Student: The target is an HTH hxlR-type domain-containing protein from Bacillus, with this sequence: MLKSLDKEQINCIESAHSAVQLLKGKWTYYVIIELLMNDIKRFNQLKSSLGNVNTKALTDTLRFLEGKGMLIRTVYPTVPATVEYELTLKGKDFGRILQQMKDWNDKWEIKE

The starting minibinder is: PSEAERRFEEALAEFRRALGRIVEEARRGRSLAELDREMQRAKQEQNRIIERLGAPEAQVRLLAEAWAEAKREVERILAAR

Predicted starting complex, target first:
Amino acid sequence: MLKSLDKEQINCIESAHSAVQLLKGKWTYYVIIELLMNDIKRFNQLKSSLGNVNTKALTDTLRFLEGKGMLIRTVYPTVPATVEYELTLKGKDFGRILQQMKDWNDKWEIKE
Amino acid sequence: PSEAERRFEEALAEFRRALGRIVEEARRGRSLAELDREMQRAKQEQNRIIERLGAPEAQVRLLAEAWAEAKREVERILAAR
């Protein structure tokens, strides 16, 4: 039985879809989880932690997440310059959703 | 203290006060979204202080430590909700 959609229901659907789009990229989930577990990381530390990611892919992922307000990129004027990444409060809050997604998947995968 | 050191100490004190206000707003139940915006603005101010004053590494570390302490406290308050 399909429900008739009103304006509030349409806004709810569109809002959830916007949140799902945060996970479009191949590496987005892994970057968020890595920073959730380890607070602050430099680019090469992230790259090493993720294994198979190349420089362009990681750069594009970090730019995407920064543009979505999920992480902060800080450039310190050391010599050579130090670039660090950490989750925003928004990004950390989203990390709890990712944990719930993992828990859901574990339940259904285990049953199989 | 040199003029540069005095200017840094004034900027650091102001920065710490701004962070203190954010922590207090967290204690008063300010929304996650608003606290997130305030923390990001504070980080931008940290960057401006570093650039404006040409802060040496020791001074950059003081700013970063103040930021990290405030962020941890805000996170602790949010987690307790």
């Amino acid at each position: 039985m399909l429900k008739s959609l009103d304006k509030e229901q349409i806004n709810c659907i569109e809002s959830a879809h916007s949140a799902v789009q945060l996970l479009k990229g191949k590496w987005t989930y892994y970057v968020i989880i890595e920073l959730l577990m380890n607070d602050i990381k430099r680019f090469n530390q992230l790259k090493s932690s993720l294994g198979n990611v190349n420089t362009k892919a990681l750069t594009d992922t970090l730019r995407f997440l920064e543009g979505k307000g999920m992480l902060i990129r800080t450039v310190y004027p050391t010599v050579p310059a130090t670039v660090e990444y950490e989750l925003t409060l928004k990004g950390k809050d989203f990390g709890r959703i990712l944990q719930q997604m993992k828990d859901w998947n574990d339940k259904w995968e285990i049953k199989e | 203290p040199s003029e540069a050191e005095r200017r840094f100490e004034e900027a650091l004190a102001e920065f710490r006060r701004a962070l203190g206000r954010i922590v207090e707003e967290a204690r008063r139940g300010r929304s996650l979204a608003e606290l997130d915006r305030e923390m990001q603005r504070a980080k931008q101010e940290q960057n401006r202080i570093i650039e404006r004053l040409g802060a040496p590494e020791a001074q950059v570390r003081l700013l970063a430590e103040a930021w990290a302490e405030a962020k941890r406290e805000v996170e602790r308050i949010l987690a307790a909700r």

Tutor: All structures and binding effects discussed here are computed predictions rather than measurements.

Student: What happens with arginine in place of both Gln46 and Glu75 in the binder?

Tutor: The design ranks far lower than the parent sequence, here the starting one. Glu75, in the binder's third helix, lies against target Leu89 and forms a salt bridge with Lys92, while Gln46, in the second helix, only grazes Thr74 and Tyr76. The variant has no reliable placement on the target. Arginine at 75 could repel Lys92, though either change may contribute.

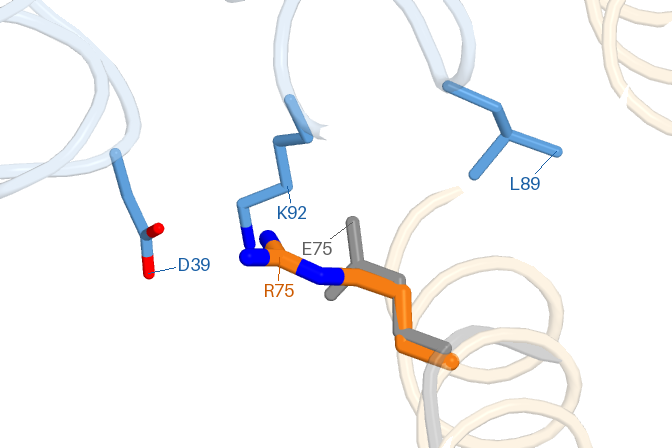
Arginine in place of Glu75, overlaid on the parent's pose near target Asp39, Leu89 and Lys92, with the old side chain gray, the new one orange and target residues blue. Throughout, dashed lines are the polar contacts of just the one model drawn; the text goes by what most predictions agree on, which may be fewer bonds.

Student: And glutamate in place of Asn47, with methionine in place of Ile50?

Tutor: Predicted binding is stronger. Both sit in the second helix. Asn47 hardly reaches target Thr74, whereas glutamate rests against it. Ile50 touches target Pro77, and methionine adds Tyr76. Longer, flexible side chains probably cover this strand better, although their contributions can't be separated. This design becomes the parent sequence.

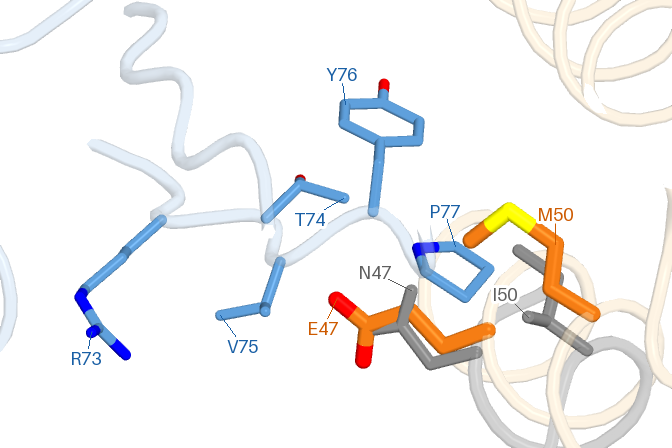
Glutamate in place of Asn47 and methionine in place of Ile50, beside target Thr74, Tyr76 and Pro77.

Student: How about asparagine in place of Asp36 and glutamate in place of Lys43?

Tutor: The calculation strongly disfavors that pair. In the parent, binder Asp36 hydrogen-bonds to the backbone of target Leu89, and Lys43 lies against Ile72 while pairing with Glu86. No dependable bound arrangement emerges for the variant. Plausibly, neutral asparagine accepts the backbone hydrogen bond less well, and glutamate repels Glu86.

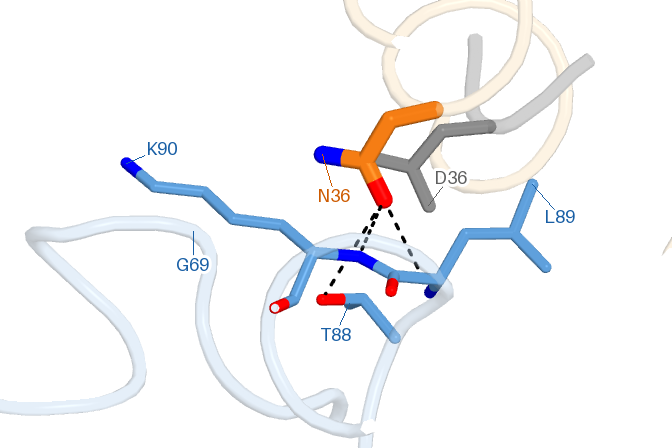
Asparagine in place of Asp36, near target Thr88, Leu89 and Lys90.

Student: What about serine in place of Asp36, with glycine in place of Ala58?

Tutor: This is expected to reduce affinity greatly. Serine still touches target Leu89, as binder Met39 now does, but the backbone hydrogen bond disappears, perhaps because serine is too short. Position 58 has no consistent target contact with either residue, though glycine could loosen the third helix.

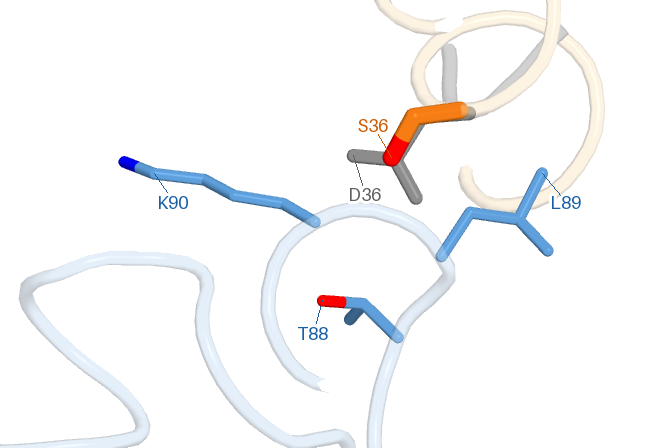
Serine in place of Asp36, beside target Thr88, Leu89 and Lys90.

Student: Suppose we have isoleucine in place of Leu35 and phenylalanine in place of Trp67?

Tutor: Predicted binding is much weaker. Position 35 only brushes target Leu89 either way. Trp67, in the third helix, nestles against target Ile72 and hydrogen-bonds to Glu86; phenylalanine, smaller and lacking the ring NH, keeps only a faint touch on Glu86. Binder Gln40 and Lys43 gain contacts, but Val74 and Leu78 leave target Leu89, and Leu32 leaves Asp93. Losing tryptophan seems the likelier cause.

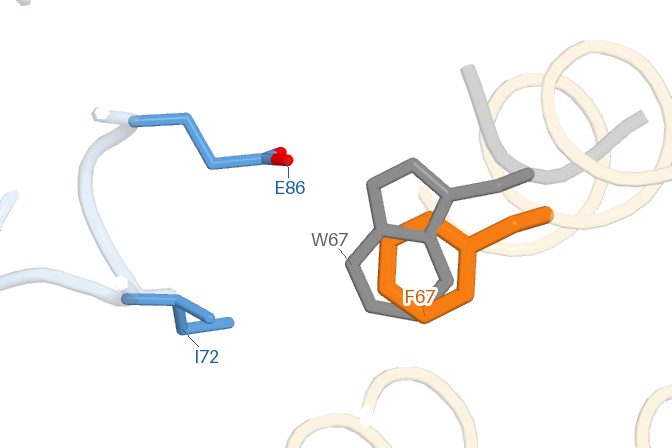
Phenylalanine in place of Trp67, with target Ile72 and Glu86.

Student: What follows from valine in place of Ala55 and glutamine in place of Glu75?

Tutor: It ranks far below the parent sequence. Ala55 sits in a binder loop, just skimming target Pro77. Glutamine has roughly the shape of Glu75 but lacks the charge for a salt bridge with target Lys92. That may matter, but the variant's placement is too uncertain to describe new contacts or exclude a role for valine.

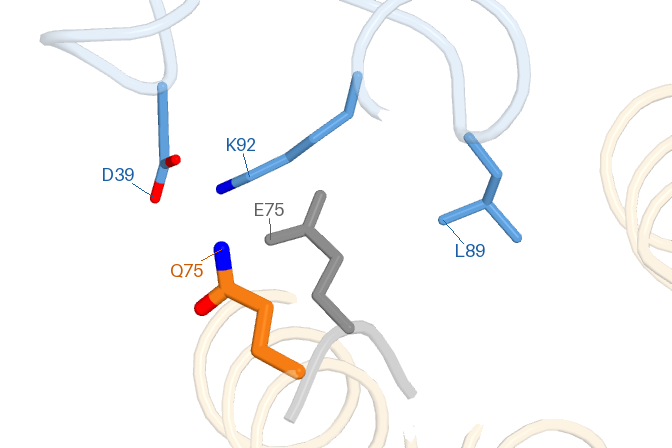
Glutamine in place of Glu75, overlaid on the parent's pose near target Leu89 and Lys92.

Student: And phenylalanine in place of Trp67, together with tyrosine in place of Glu75?

Tutor: These changes are predicted to weaken binding sharply. Phenylalanine again loses the contact with target Ile72 and the hydrogen bond to Glu86. Tyrosine lies against target Lys92 and Asp93 but forms no salt bridge. Binder Met39 and Lys71 pick up target Leu89 as Leu78 lets go. Apparently the new contacts cannot make up for those lost.

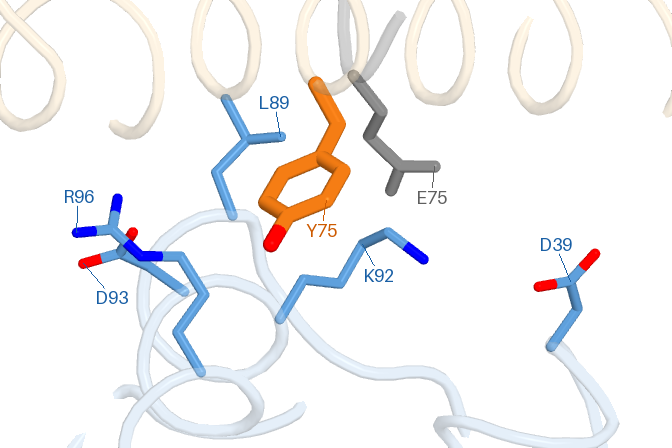
Tyrosine in place of Glu75, among target Leu89, Lys92, Asp93 and Arg96.

Student: How does isoleucine in place of Gln40 fare, with glutamate in place of Gln46?

Tutor: It ranks about level with the parent sequence, which is retained. Both glutamines are marginal contacts. Isoleucine settles against target Ile72 and Thr88, and glutamate hydrogen-bonds to Tyr76, while binder Lys43 and Glu47 also gain hydrogen bonds. However, Trp67 loses its bond to target Glu86, and binder Val74 and Leu78 slip off Leu89. Gains and losses may cancel.

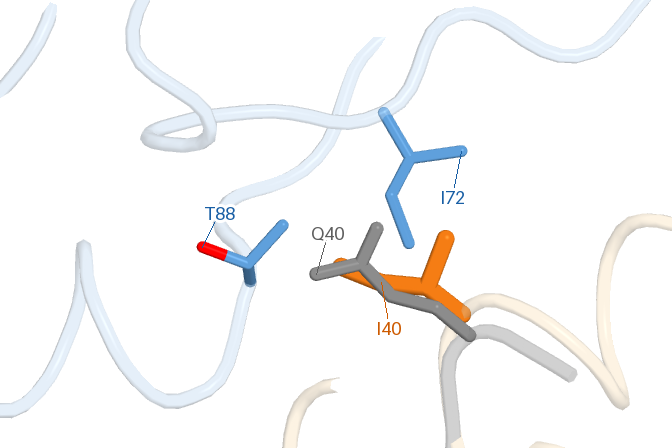
Isoleucine in place of Gln40, next to target Ile72 and Thr88.

Student: What of tryptophan in place of Asp36 and isoleucine in place of Gln46?

Tutor: The pair is heavily disfavored by the calculation, which cannot place this binder reliably. Gln46 only grazes target Tyr76, so suspicion falls more on position 36. Tryptophan is bulky and cannot accept a hydrogen bond from the backbone of target Leu89 as aspartate can.

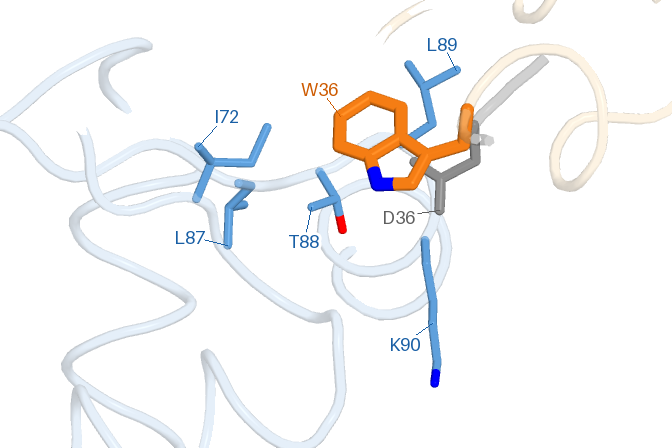
Tryptophan in place of Asp36, overlaid on the parent's pose near target Thr88, Leu89 and Lys90.

Student: Consider leucine in place of Lys43 and alanine in place of Glu47.

Tutor: Affinity is expected to fall a long way. Leucine keeps the contact with target Ile72 but cannot pair with Glu86, and alanine scarcely reaches Thr74. Binder Lys71 loses its hydrogen bond to the target's Leu87 backbone, gaining a salt bridge with Asp39 but approaching the like-charged Lys92. Binder Trp67 also leaves Ile72. Position 43 seems to need charge as well as a hydrocarbon chain, though alanine may share the blame.

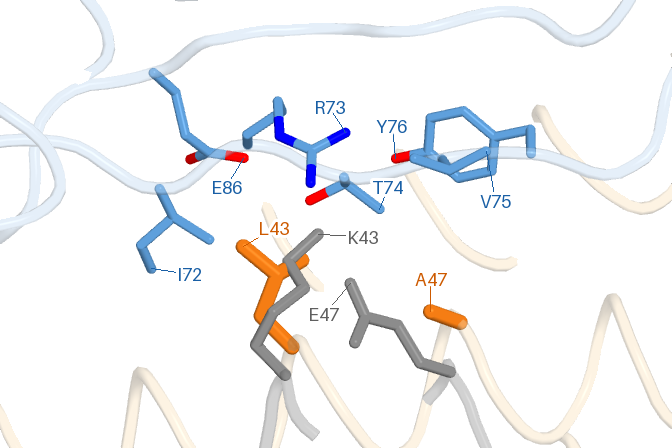
Leucine in place of Lys43 and alanine in place of Glu47, near target Ile72, Thr74 and Glu86.

Student: And glycine in place of Lys43, plus glutamine in place of the binder's Val74?

Tutor: That design ranks much lower, with no trustworthy bound structure. Glycine removes the side chain that meets target Ile72 and Glu86, and it suits helices poorly. Glutamine puts a polar group where valine touches the hydrophobic target Leu89. Either could be costly.

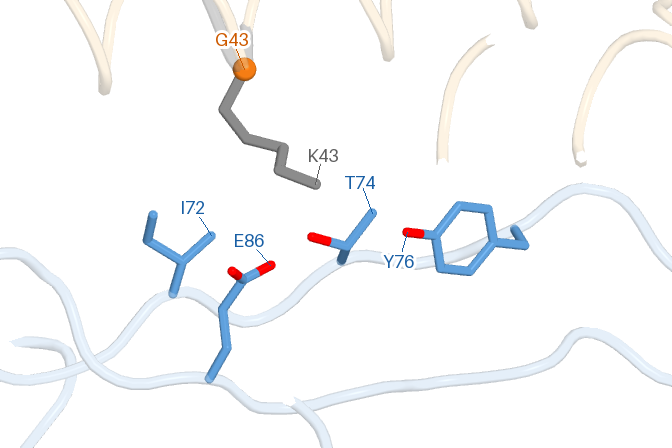
Glycine in place of Lys43, overlaid on the parent's pose near target Ile72, Thr74 and Glu86.

Student: What happens with serine in place of Asp36 and aspartate in place of Glu47?

Tutor: Binding is predicted to weaken greatly. Serine again misses the backbone hydrogen bond, and now only brushes target Thr88, Leu89 and Lys90. Aspartate keeps the charge at 47 but hardly reaches target Thr74, although binder Lys43 gains a hydrogen bond there. Serine's similar result with a different partner suggests that Asp36 matters.

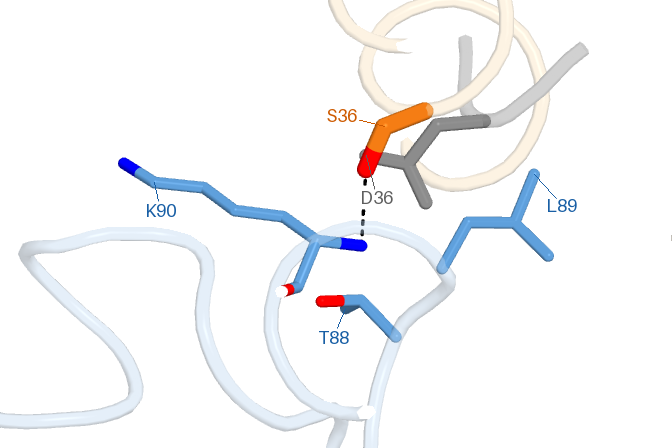
Serine in place of Asp36, shown with target Thr88, Leu89 and Lys90.

Student: How about threonine in place of Ala55 and isoleucine in place of Arg72?

Tutor: Predicted binding is essentially unchanged, so the parent sequence stays. Threonine skims target Pro77 just as alanine does, and binder position 72 makes no lasting target contact with either residue. Since threonine is shaped like valine, this hints that the earlier valine at 55 mattered less than the accompanying loss of Glu75.

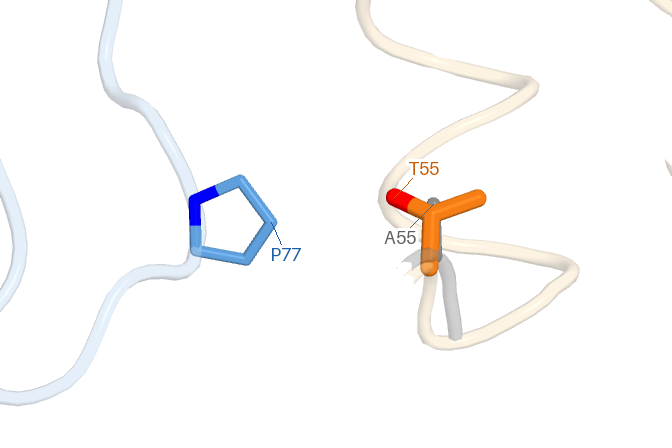
Threonine in place of Ala55, near target Pro77.

Student: What about tyrosine in place of Leu35, with leucine in place of Ala79?

Tutor: The calculation disfavors it by a wide margin and leaves its placement unresolved. Leu35 only lightly touches target Leu89, and Ala79 has no regular target contact, so the contacts don't explain this. Larger side chains might disturb how the binder's own helices fit together.

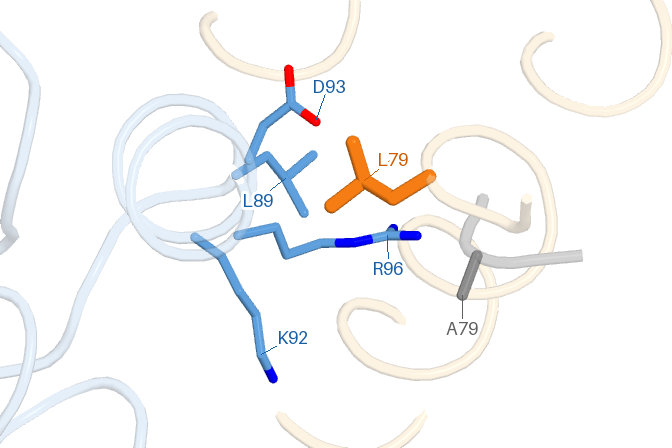
Leucine in place of Ala79, with target Leu89, Lys92, Asp93 and Arg96.

Student: And alanine in place of Arg30, with isoleucine in place of Leu32?

Tutor: This design ranks higher and becomes the parent sequence. Position 30, in a loop, has no persistent target contact before or after. Isoleucine, in the second helix, meets target Leu89 and Asp93 just as leucine does. Binder Lys43 gains a hydrogen bond to target Thr74, but that also appears in a far lower-ranked design, so the contacts don't clearly explain the gain or assign it to either change.

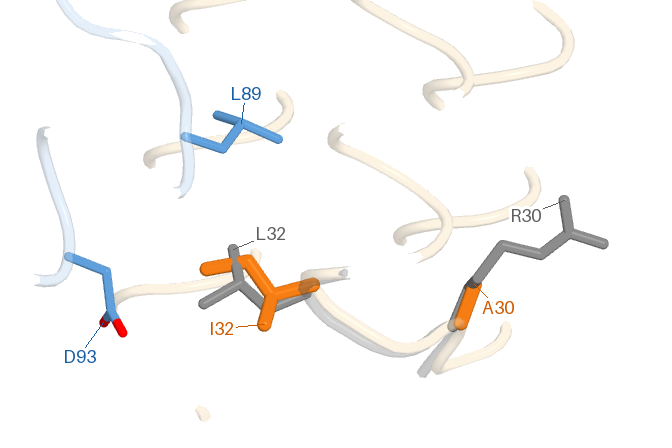
Isoleucine in place of Leu32 and alanine in place of Arg30, with target Leu89 and Asp93.

Student: What comes of phenylalanine in place of Leu35 and valine in place of Ala64?

Tutor: Predicted binding is far weaker, and the bound arrangement is uncertain. Binder Ala64 sits against target Tyr76, where branched valine might not fit. Phenylalanine, like tyrosine earlier, adds a ring at a position that only grazes target Leu89 and could crowd the binder itself. The parent sequence is kept.

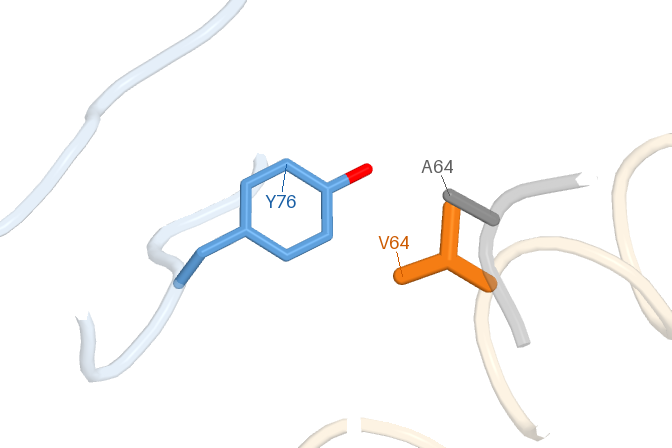
Valine in place of Ala64, beside target Tyr76.

Student: Which design is best overall?

Tutor: The one carrying Ala30, Ile32, Glu47 and Met50. It ranks far above the start and has a confidently predicted interface. Its sequence is: PSEAERRFEEALAEFRRALGRIVEEARRGASIAELDREMQRAKQEQERIMERLGAPEAQVRLLAEAWAEAKREVERILAAR

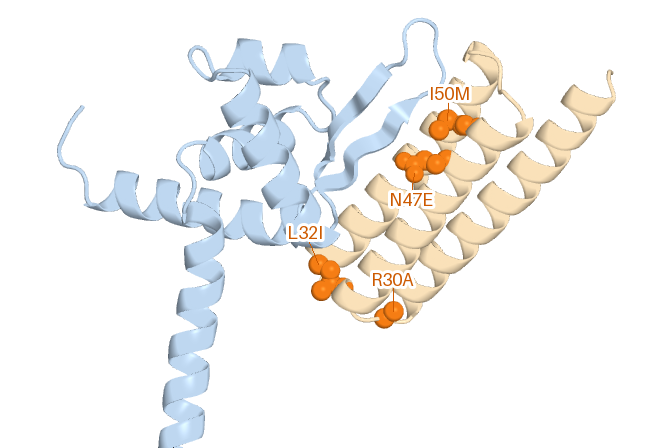
The final complex, with the target pale blue, the binder pale orange and side chains that differ from the start as orange spheres.

Student: So what does this target want from a binder?

Tutor: The predictions favor binder Lys43, Trp67 and Lys71 gathered around target Glu86, with the first two also covering Ile72. They favor Asp36 accepting a hydrogen bond from the target's Leu89 backbone, and Glu75 pairing with target Lys92. Hydrophobic binder residues Ile32, Val74 and Leu78 surround Leu89, while Met50, Val60 and the small Ala64 cover the target's Tyr76 and Pro77 patch. Glu47 belongs to a favored pair, though its contact with Thr74 is not prominent in the final model.

The predictions argue against removing or reversing the charges at binder positions 36, 43 and 75, shrinking Trp67, shortening Glu47 or putting aromatic rings at 35. Because every change comes paired with another, these lessons are inferences, firmest where several designs agree.